Target, the ATP-dependent Clp protease adapter protein ClpS from a Deltaproteobacteria bacterium: MQMASGGKKDNNRRDGERKEGIGVLEREKVNTKRPKLYRVILHNDDYTTQEFVTHVLVLFFHKSPTEAAHLMLQAHMTGIATIGVYTKDIAESKVNKVMDYARENEHPLLLSMEPDE

Starting design, a minibinder of 73 residues: SEVIKRLDHGDYSLTVDEDGTLRFYRKGDPDDPLYSHTFDTLEEAEYMFEGFRKNPAILFKLLLKIVALIEAQ

Predicted complex (target, then binder):
Amino acid sequence: MQMASGGKKDNNRRDGERKEGIGVLEREKVNTKRPKLYRVILHNDDYTTQEFVTHVLVLFFHKSPTEAAHLMLQAHMTGIATIGVYTKDIAESKVNKVMDYARENEHPLLLSMEPDE
Amino acid sequence: SEVIKRLDHGDYSLTVDEDGTLRFYRKGDPDDPLYSHTFDTLEEAEYMFEGFRKNPAILFKLLLKIVALIEAQ
């Protein structure tokens, strides 16, 4: 079993060792990986008030009043609007915080996130 | 930039111009829009405009409500 480290450290390096698998994956990710981005999506609904949606877009997503108006209009007209694009962890955090806030204020507001491809 | 589409309803107008800008304004005051947005493409602006054209009474009222909420901030 083994791993060489001289030329082999590859892996080891571990594991490169490890063989191969781990070392190669890390190198490929470093050489070709781009941060995966996610878009956060506002969904239209008939029950969340426009006042609350505006408040959320300004407070949590730092939208100007004009941008918030556009997003709400777009969601109304097409069913959804993209609020912004973030890394996965940031998108998850914003979606969770906002939906928790909406439930605390008795609004059924729905946000979702999906890969921005 | 030239206006290529216009919709009038009540005291208000909605326009699209050649650069893909959608403007909503009170008649008589086209240079002071209550809402303005420039889309990445003209086709997007025209799609939104056509939505208003189908239901101008409802959607002008909605947009006025949104504008009023923003001004109250």

The site is a helical surface of the target. It includes the nonpolar Pro65, Ala69, Met72, Leu73 and Met77, the histidines His70 and His76, and the polar group of Gln50, Glu51 and Thr54. The binder meets it with its fourth strand, the following loop and both helices. All structures and effects on binding described here come from computation, and none has been measured. Each trial is compared with the baseline, the best design up to that point.

Trial 1 makes L59V/L63I, which is expected to reduce affinity. Both positions lie in the binder's second helix, where Leu59 rests on the target's Met77 and Leu63 only grazes its Leu73. The variant cannot be placed reliably on the target. Valine and isoleucine are still hydrophobic, but they branch next to the backbone, which may suit this stretch of helix less well.

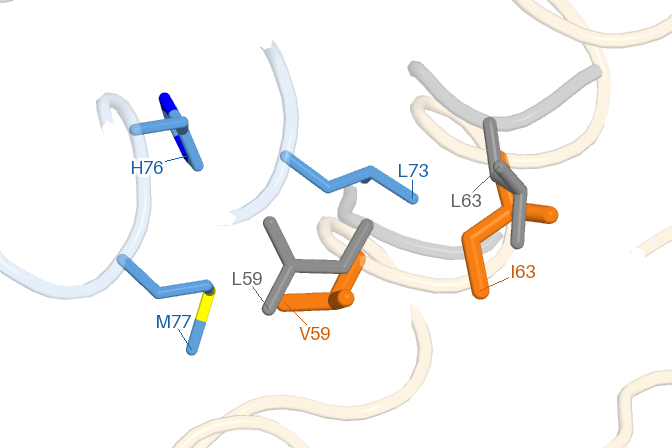
L59V/L63I near the target's Leu73, His76 and Met77, with old side chains in gray, new ones in orange and target residues in blue. Dashes in these pictures mark polar contacts in a single prediction; some don't hold up in repeat predictions, and the text doesn't count them.

In trial 2, F52Y/L59R/K65R is expected to reduce affinity greatly. Phe52, in the binder's first helix, covers the target's Leu73 and Met77, and Leu59 shares that methionine. The binder's Lys65 lies against the target's Gln50. No dependable complex emerges. Bringing a hydroxyl and a charge to a nonpolar patch is a plausible cause, though the three substitutions cannot be separated.

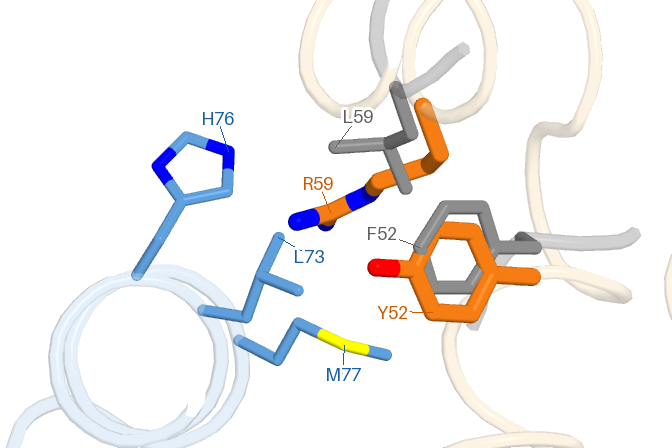
F52Y and L59R beside the target's Leu73, His76 and Met77.

Trial 3, F39Y/L69R, brings a large expected reduction in affinity. The binder's loop residue Phe39 leans on the target's His70, while Leu69 in the second helix lies against the target's Gln50 and Glu51. An arginine near a glutamate might suggest a salt bridge, but the prediction settles on no binding arrangement that could show one.

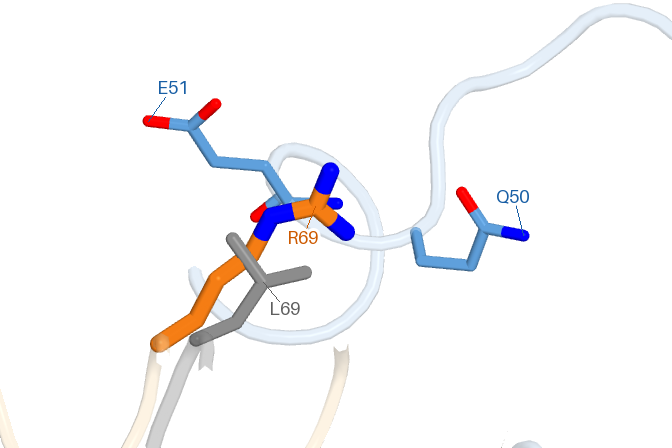
L69R with the target's Gln50 and Glu51.

The single substitution of trial 4, G51V, is expected to reduce affinity sharply. Gly51 sits in the binder's first helix, just brushing the target's Met77, and with valine there the binder's placement becomes uncertain. Glycine has no side chain, so its value may lie in leaving room for a close approach.

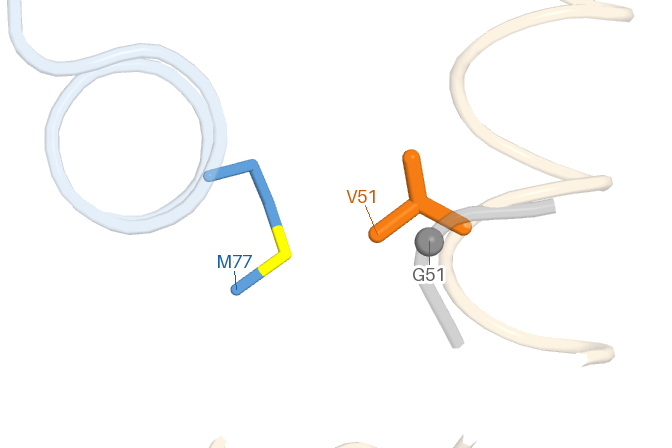
G51V next to the target's Met77.

Trial 5 makes I66L and is expected to enhance affinity greatly. From the binder's second helix, Ile66 touches the target's Ala69 and Met72. Leu66 keeps Met72 and exchanges Ala69 for the target's Gln50 and Leu73. Further along, the binder's Ile70 gains contact with the target's Thr66, and the binder's Gln73 with the target's Pro65. Leucine has the same atoms as isoleucine but branches farther out and favors helices more, so it probably seats this helix better. I66L enters the baseline.

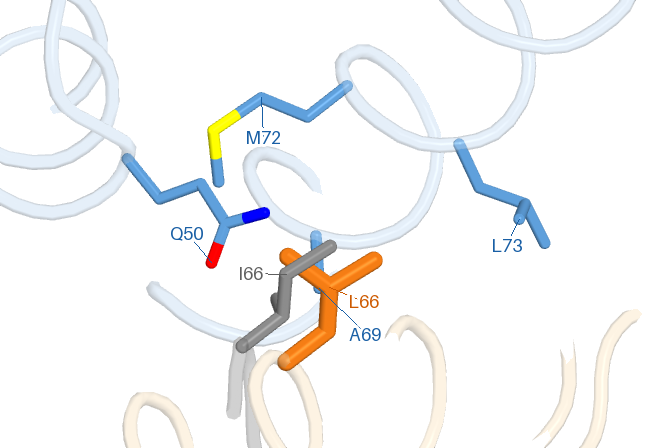
I66L among the target's Gln50, Ala69, Met72 and Leu73.

With L62E/Q73R, trial 6 is expected to reduce affinity considerably. Leu62, in the binder's second helix, presses on the target's His76, and the binder's terminal Gln73 touches the target's Pro65. The variant has no well-defined bound position. Both substitutions put charges where neutral side chains meet rings, and the cost of shedding water from those charges may go unrepaid.

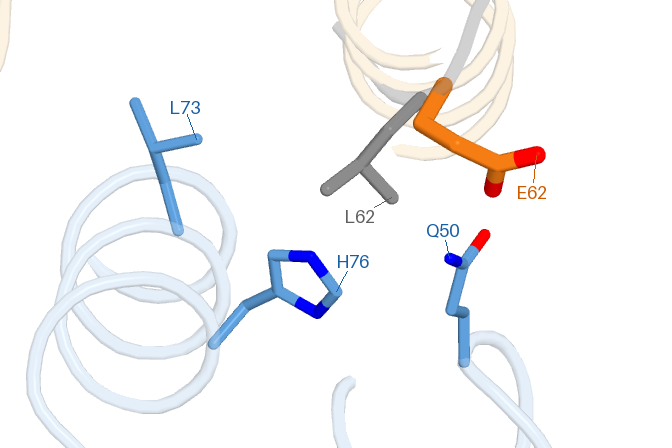
L62E, laid onto the earlier design's pose, with the target's Gln50, Leu73 and His76.

For Y12H/F52L in trial 7, the expectation is a steep reduction in affinity. Position 12, in the binder's second strand, makes no lasting contact with the target as either residue. At position 52, phenylalanine spans the target's Leu73 and Met77, whereas leucine reaches only Met77. The smaller side chain seems to leave part of the patch uncovered, although His12 could also affect the binder's fold.

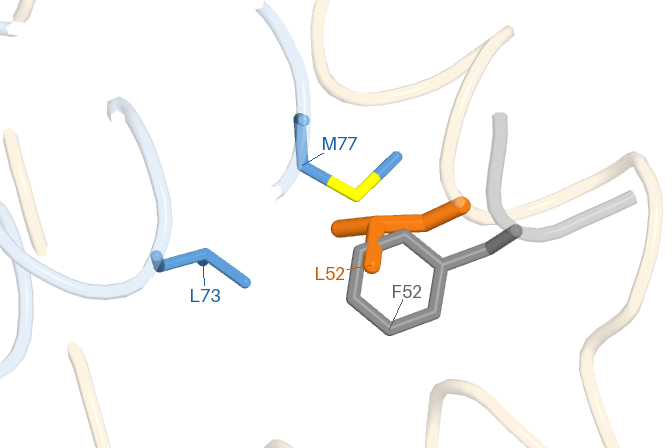
F52L with the target's Leu73 and Met77.

Trial 8 combines N55Q/K65R/I70V and is expected to enhance affinity. Where the binder's Lys65 simply lies against the target's Gln50, Arg65 hydrogen-bonds to it and forms a salt bridge with the target's Glu51. Arginine's broad guanidinium group is well suited to engaging two polar neighbors at once. The binder's Val70 keeps the target's Ala69 and trades Thr66 for Pro65, while loop position 55 has no steady contact before or after. The binder's Leu59 slips off the target's Met77.

The new polar bonds are an appealing explanation, but K65R is not tested alone, and it does not rescue the combination in trial 2. All three substitutions are carried forward.

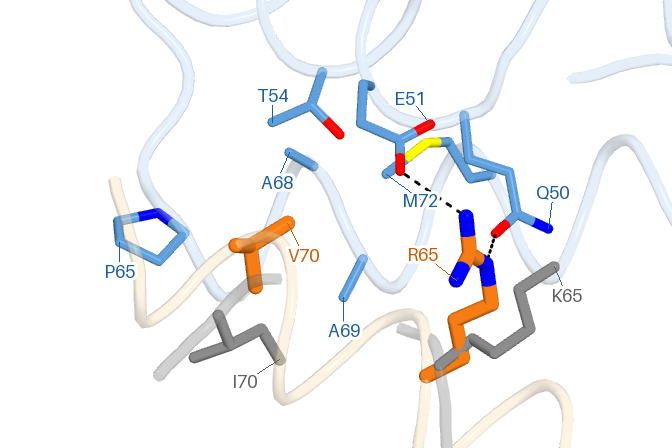
I70V and K65R with the target's Gln50, Glu51, Thr54, Pro65, Ala68, Ala69 and Met72.

In trial 9, Y47K/M48F/F52M is expected to reduce affinity by a wide margin. All three lie in the binder's first helix: Tyr47 skims the target's Thr78, and Met48 and Phe52 together cover the target's Leu73 and Met77. Swapping methionine and phenylalanine preserves the pair's composition, yet no trustworthy complex results. Where each shape sits may matter, though Lys47 could contribute too.

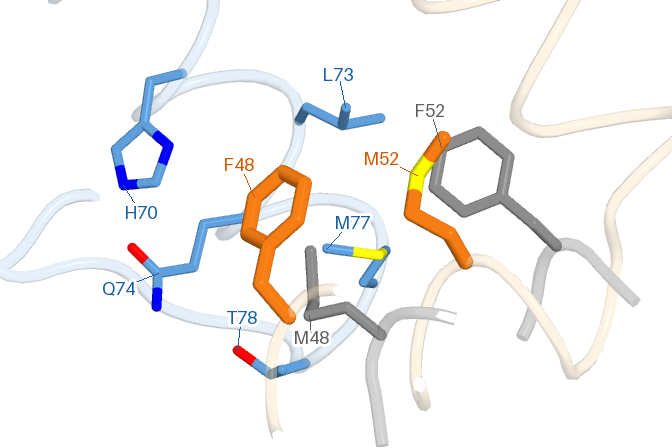
M48F and F52M facing the target's His70, Leu73, Gln74, Met77 and Thr78.

A large reduction in affinity is expected from F52M/L62Y/R65K in trial 10. The binder's Met52 holds the target's Met77 but loses Leu73, just as leucine does there. Returning to Lys65 removes the hydrogen bond and salt bridge, leaving only a faint touch on the target's Gln50. There are gains as well: the binder's Tyr62 adds the target's Gln50 and Leu73 to His76, the binder's Leu59 regains the target's Met77, and the binder's Leu66 reaches the target's Ala69. The new contacts apparently do not make up for those lost.

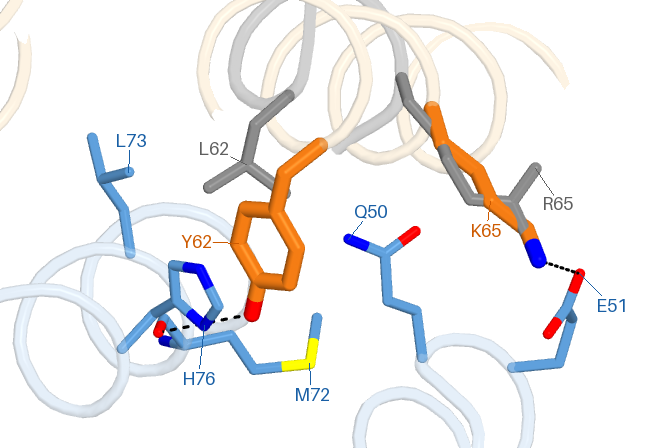
L62Y and R65K with the target's Gln50, Glu51, Met72, Leu73 and His76.

Trial 11 changes one residue, L69D, and is expected to reduce affinity strongly. In the baseline, the binder's Leu69 lies across the target's Gln50, Glu51 and Thr54. With aspartate, the bound arrangement is unresolved. A short acid offers little nonpolar surface and may repel Glu51. Since arginine also appears in a losing variant, this position seems to want hydrophobic packing despite its polar neighbors.

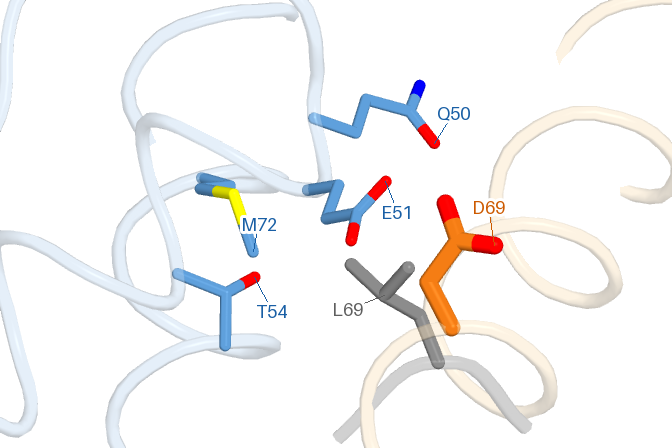
L69D near the target's Gln50, Glu51, Thr54 and Met72.

F52Y/L62F/L66H, in trial 12, is expected to reduce affinity substantially. It alters the binder's Phe52 over the target's Leu73 and Met77, its Leu62 on the target's His76, and its Leu66 against the target's Gln50, Met72 and Leu73. The prediction finds no convincing fit. A polar ring at position 66 looks ill suited to a spot that distinguishes even leucine from isoleucine, but any of the three could be responsible.

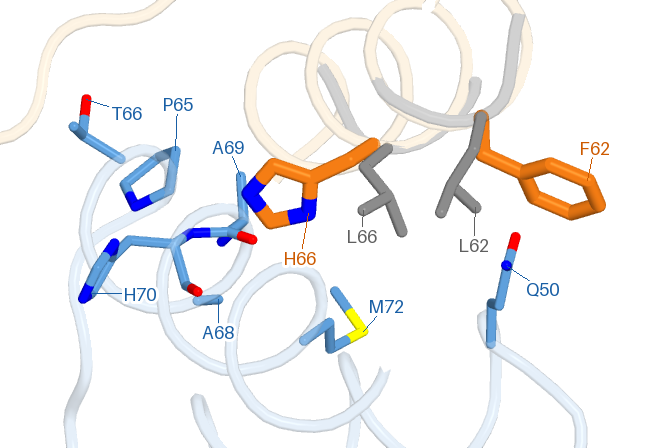
L66H and L62F, laid onto the earlier design's pose, with the target's Gln50, Pro65, Thr66, Ala68, Ala69, His70 and Met72.

Trial 13 makes M48K/L62Y/R65K, and the expected reduction in affinity is large. A charged lysine replaces the binder's Met48 over the target's Leu73 and Met77. The variant also enlarges the side chain facing the target's His76 and removes the arginine that bonds to the target's Gln50 and Glu51. No reliable complex is available to show which change matters most.

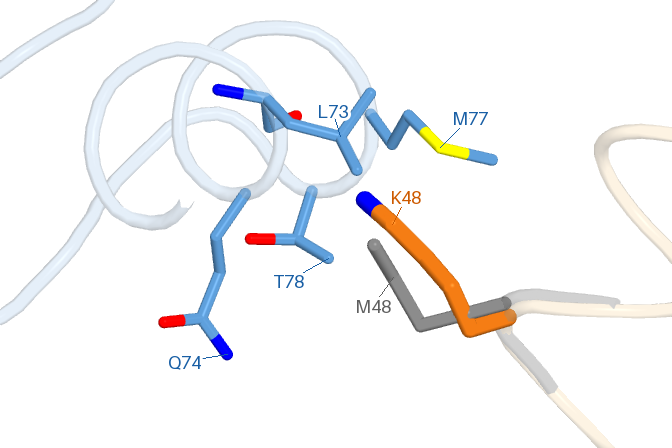
M48K, laid onto the earlier design's pose, with the target's Leu73, Gln74, Met77 and Thr78.

In trial 14, M48K/L69R is expected to reduce affinity severely. The binder's Arg65 remains, but both helices exchange a hydrophobic contact residue for a positive one: Met48 on the target's Leu73 and Met77, and Leu69 on its Gln50, Glu51 and Thr54. The binder's placement is again uncertain, consistent with both positions preferring nonpolar side chains.

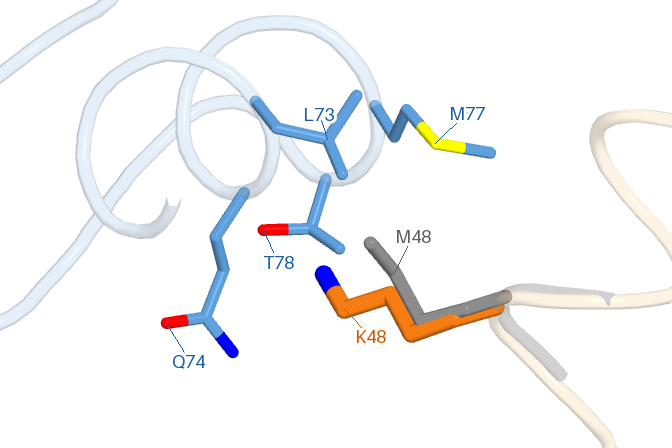
M48K near the target's Leu73, Gln74, Met77 and Thr78, shown on the earlier design's pose.

Trial 15, G51F/L62F, is expected to reduce affinity greatly. Aromatic rings replace the binder's Gly51, at the edge of the target's Met77, and its Leu62, on the target's His76. The variant settles into no clear position. Crowding is a reasonable inference, since even valine at position 51 is enough to cause a large predicted loss.

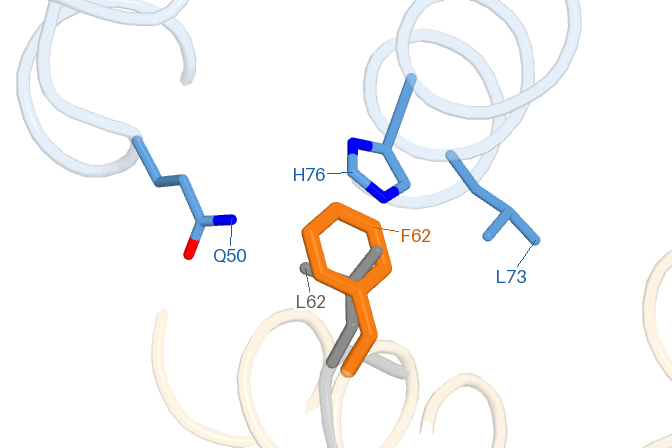
L62F beside the target's Gln50, Leu73 and His76.

On its own in trial 16, M48R produces a large expected reduction in affinity. The binder's Met48 fits against the target's Leu73 and Met77, and with arginine no credible complex is predicted. Arginine is long and flexible like methionine, but those two target side chains offer nothing to pair with its charge. The same reasoning would apply to the lysine variants.

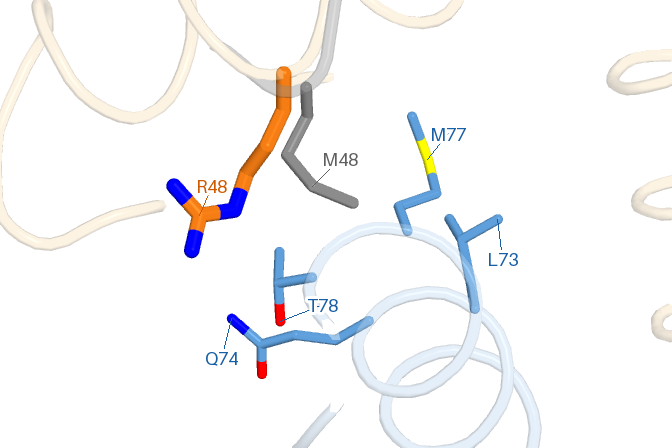
M48R, laid onto the earlier design's pose, with the target's Leu73, Gln74, Met77 and Thr78.

Trial 17 makes S36A/F52H/R65F, expected to reduce affinity markedly. Ser36, in the binder's fourth strand, makes only glancing contact with the target's Thr66. The other substitutions reverse the local chemistry: a polar histidine faces the target's Leu73 and Met77, and a phenylalanine cannot reproduce arginine's bonds to the target's Gln50 and Glu51. Either mismatch could explain why the complex is poorly defined.

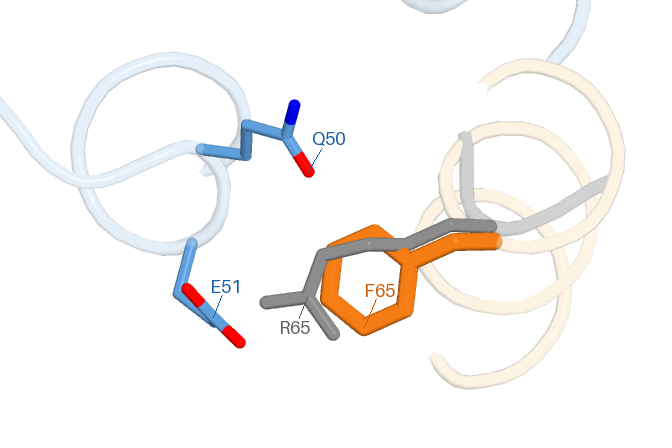
R65F, laid onto the earlier design's pose, with the target's Gln50 and Glu51.

In trial 18, H37F/L69I is expected to enhance affinity. His37, in the binder's fourth strand, both touches and hydrogen-bonds to the target's His70, while Phe37 keeps the packing without the bond. The binder's Ile69 meets the target's Gln50, Glu51 and Thr54 just as leucine does, and the binder's Gln73 gains contact with that threonine. A closer nonpolar fit is possible, but the contacts do not clearly explain the gain or assign it to either substitution. Both are kept.

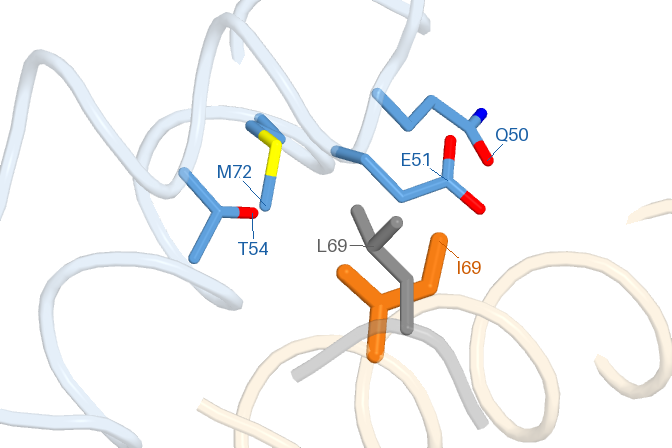
L69I with the target's Gln50, Glu51, Thr54 and Met72.

The best design overall carries H37F/N55Q/K65R/I66L/L69I/I70V. Its interface is predicted with confidence, and it is expected to bind far more strongly than the starting design.

Final sequence: SEVIKRLDHGDYSLTVDEDGTLRFYRKGDPDDPLYSFTFDTLEEAEYMFEGFRKQPAILFKLLLRLVAIVEAQ

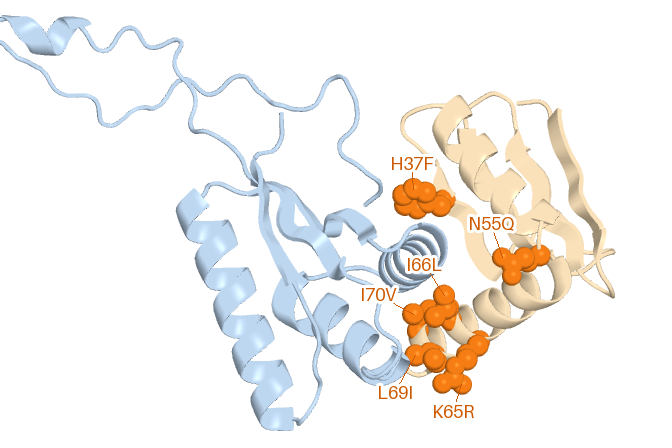
The whole final complex, with the target in pale blue, the binder in pale orange and the side chains that differ from the start as orange spheres.

For this target, the predictions favor a largely hydrophobic binder face with a few well-placed polar bonds. The binder's Met48, Phe52 and Leu59 cover the target's Met77, with the first two also reaching Leu73, and Gly51 probably leaves them room. The binder's Tyr35, Phe37 and Phe39 gather around the target's His70, to which Tyr35 hydrogen-bonds.

Along the binder's second helix, the predictions favor leucine at position 62 against the target's His76, and leucine at 66, the one gain shown by a single substitution, against the target's Gln50, Met72 and Leu73. Arginine at 65 complements the target's Gln50 and Glu51. Branched nonpolar side chains follow, with Ile69 on the target's Gln50, Glu51 and Thr54, and Val70 on its Thr54, Pro65, Ala68 and Ala69.

The clearest things to avoid in the binder, each predicted from a single substitution, are a positive charge at 48, added bulk at 51 and an acid at 69. Replacing Phe52, Leu59 or Leu62, giving up Arg65, or putting arginine at 69 is also disfavored, though that evidence comes only from combined changes.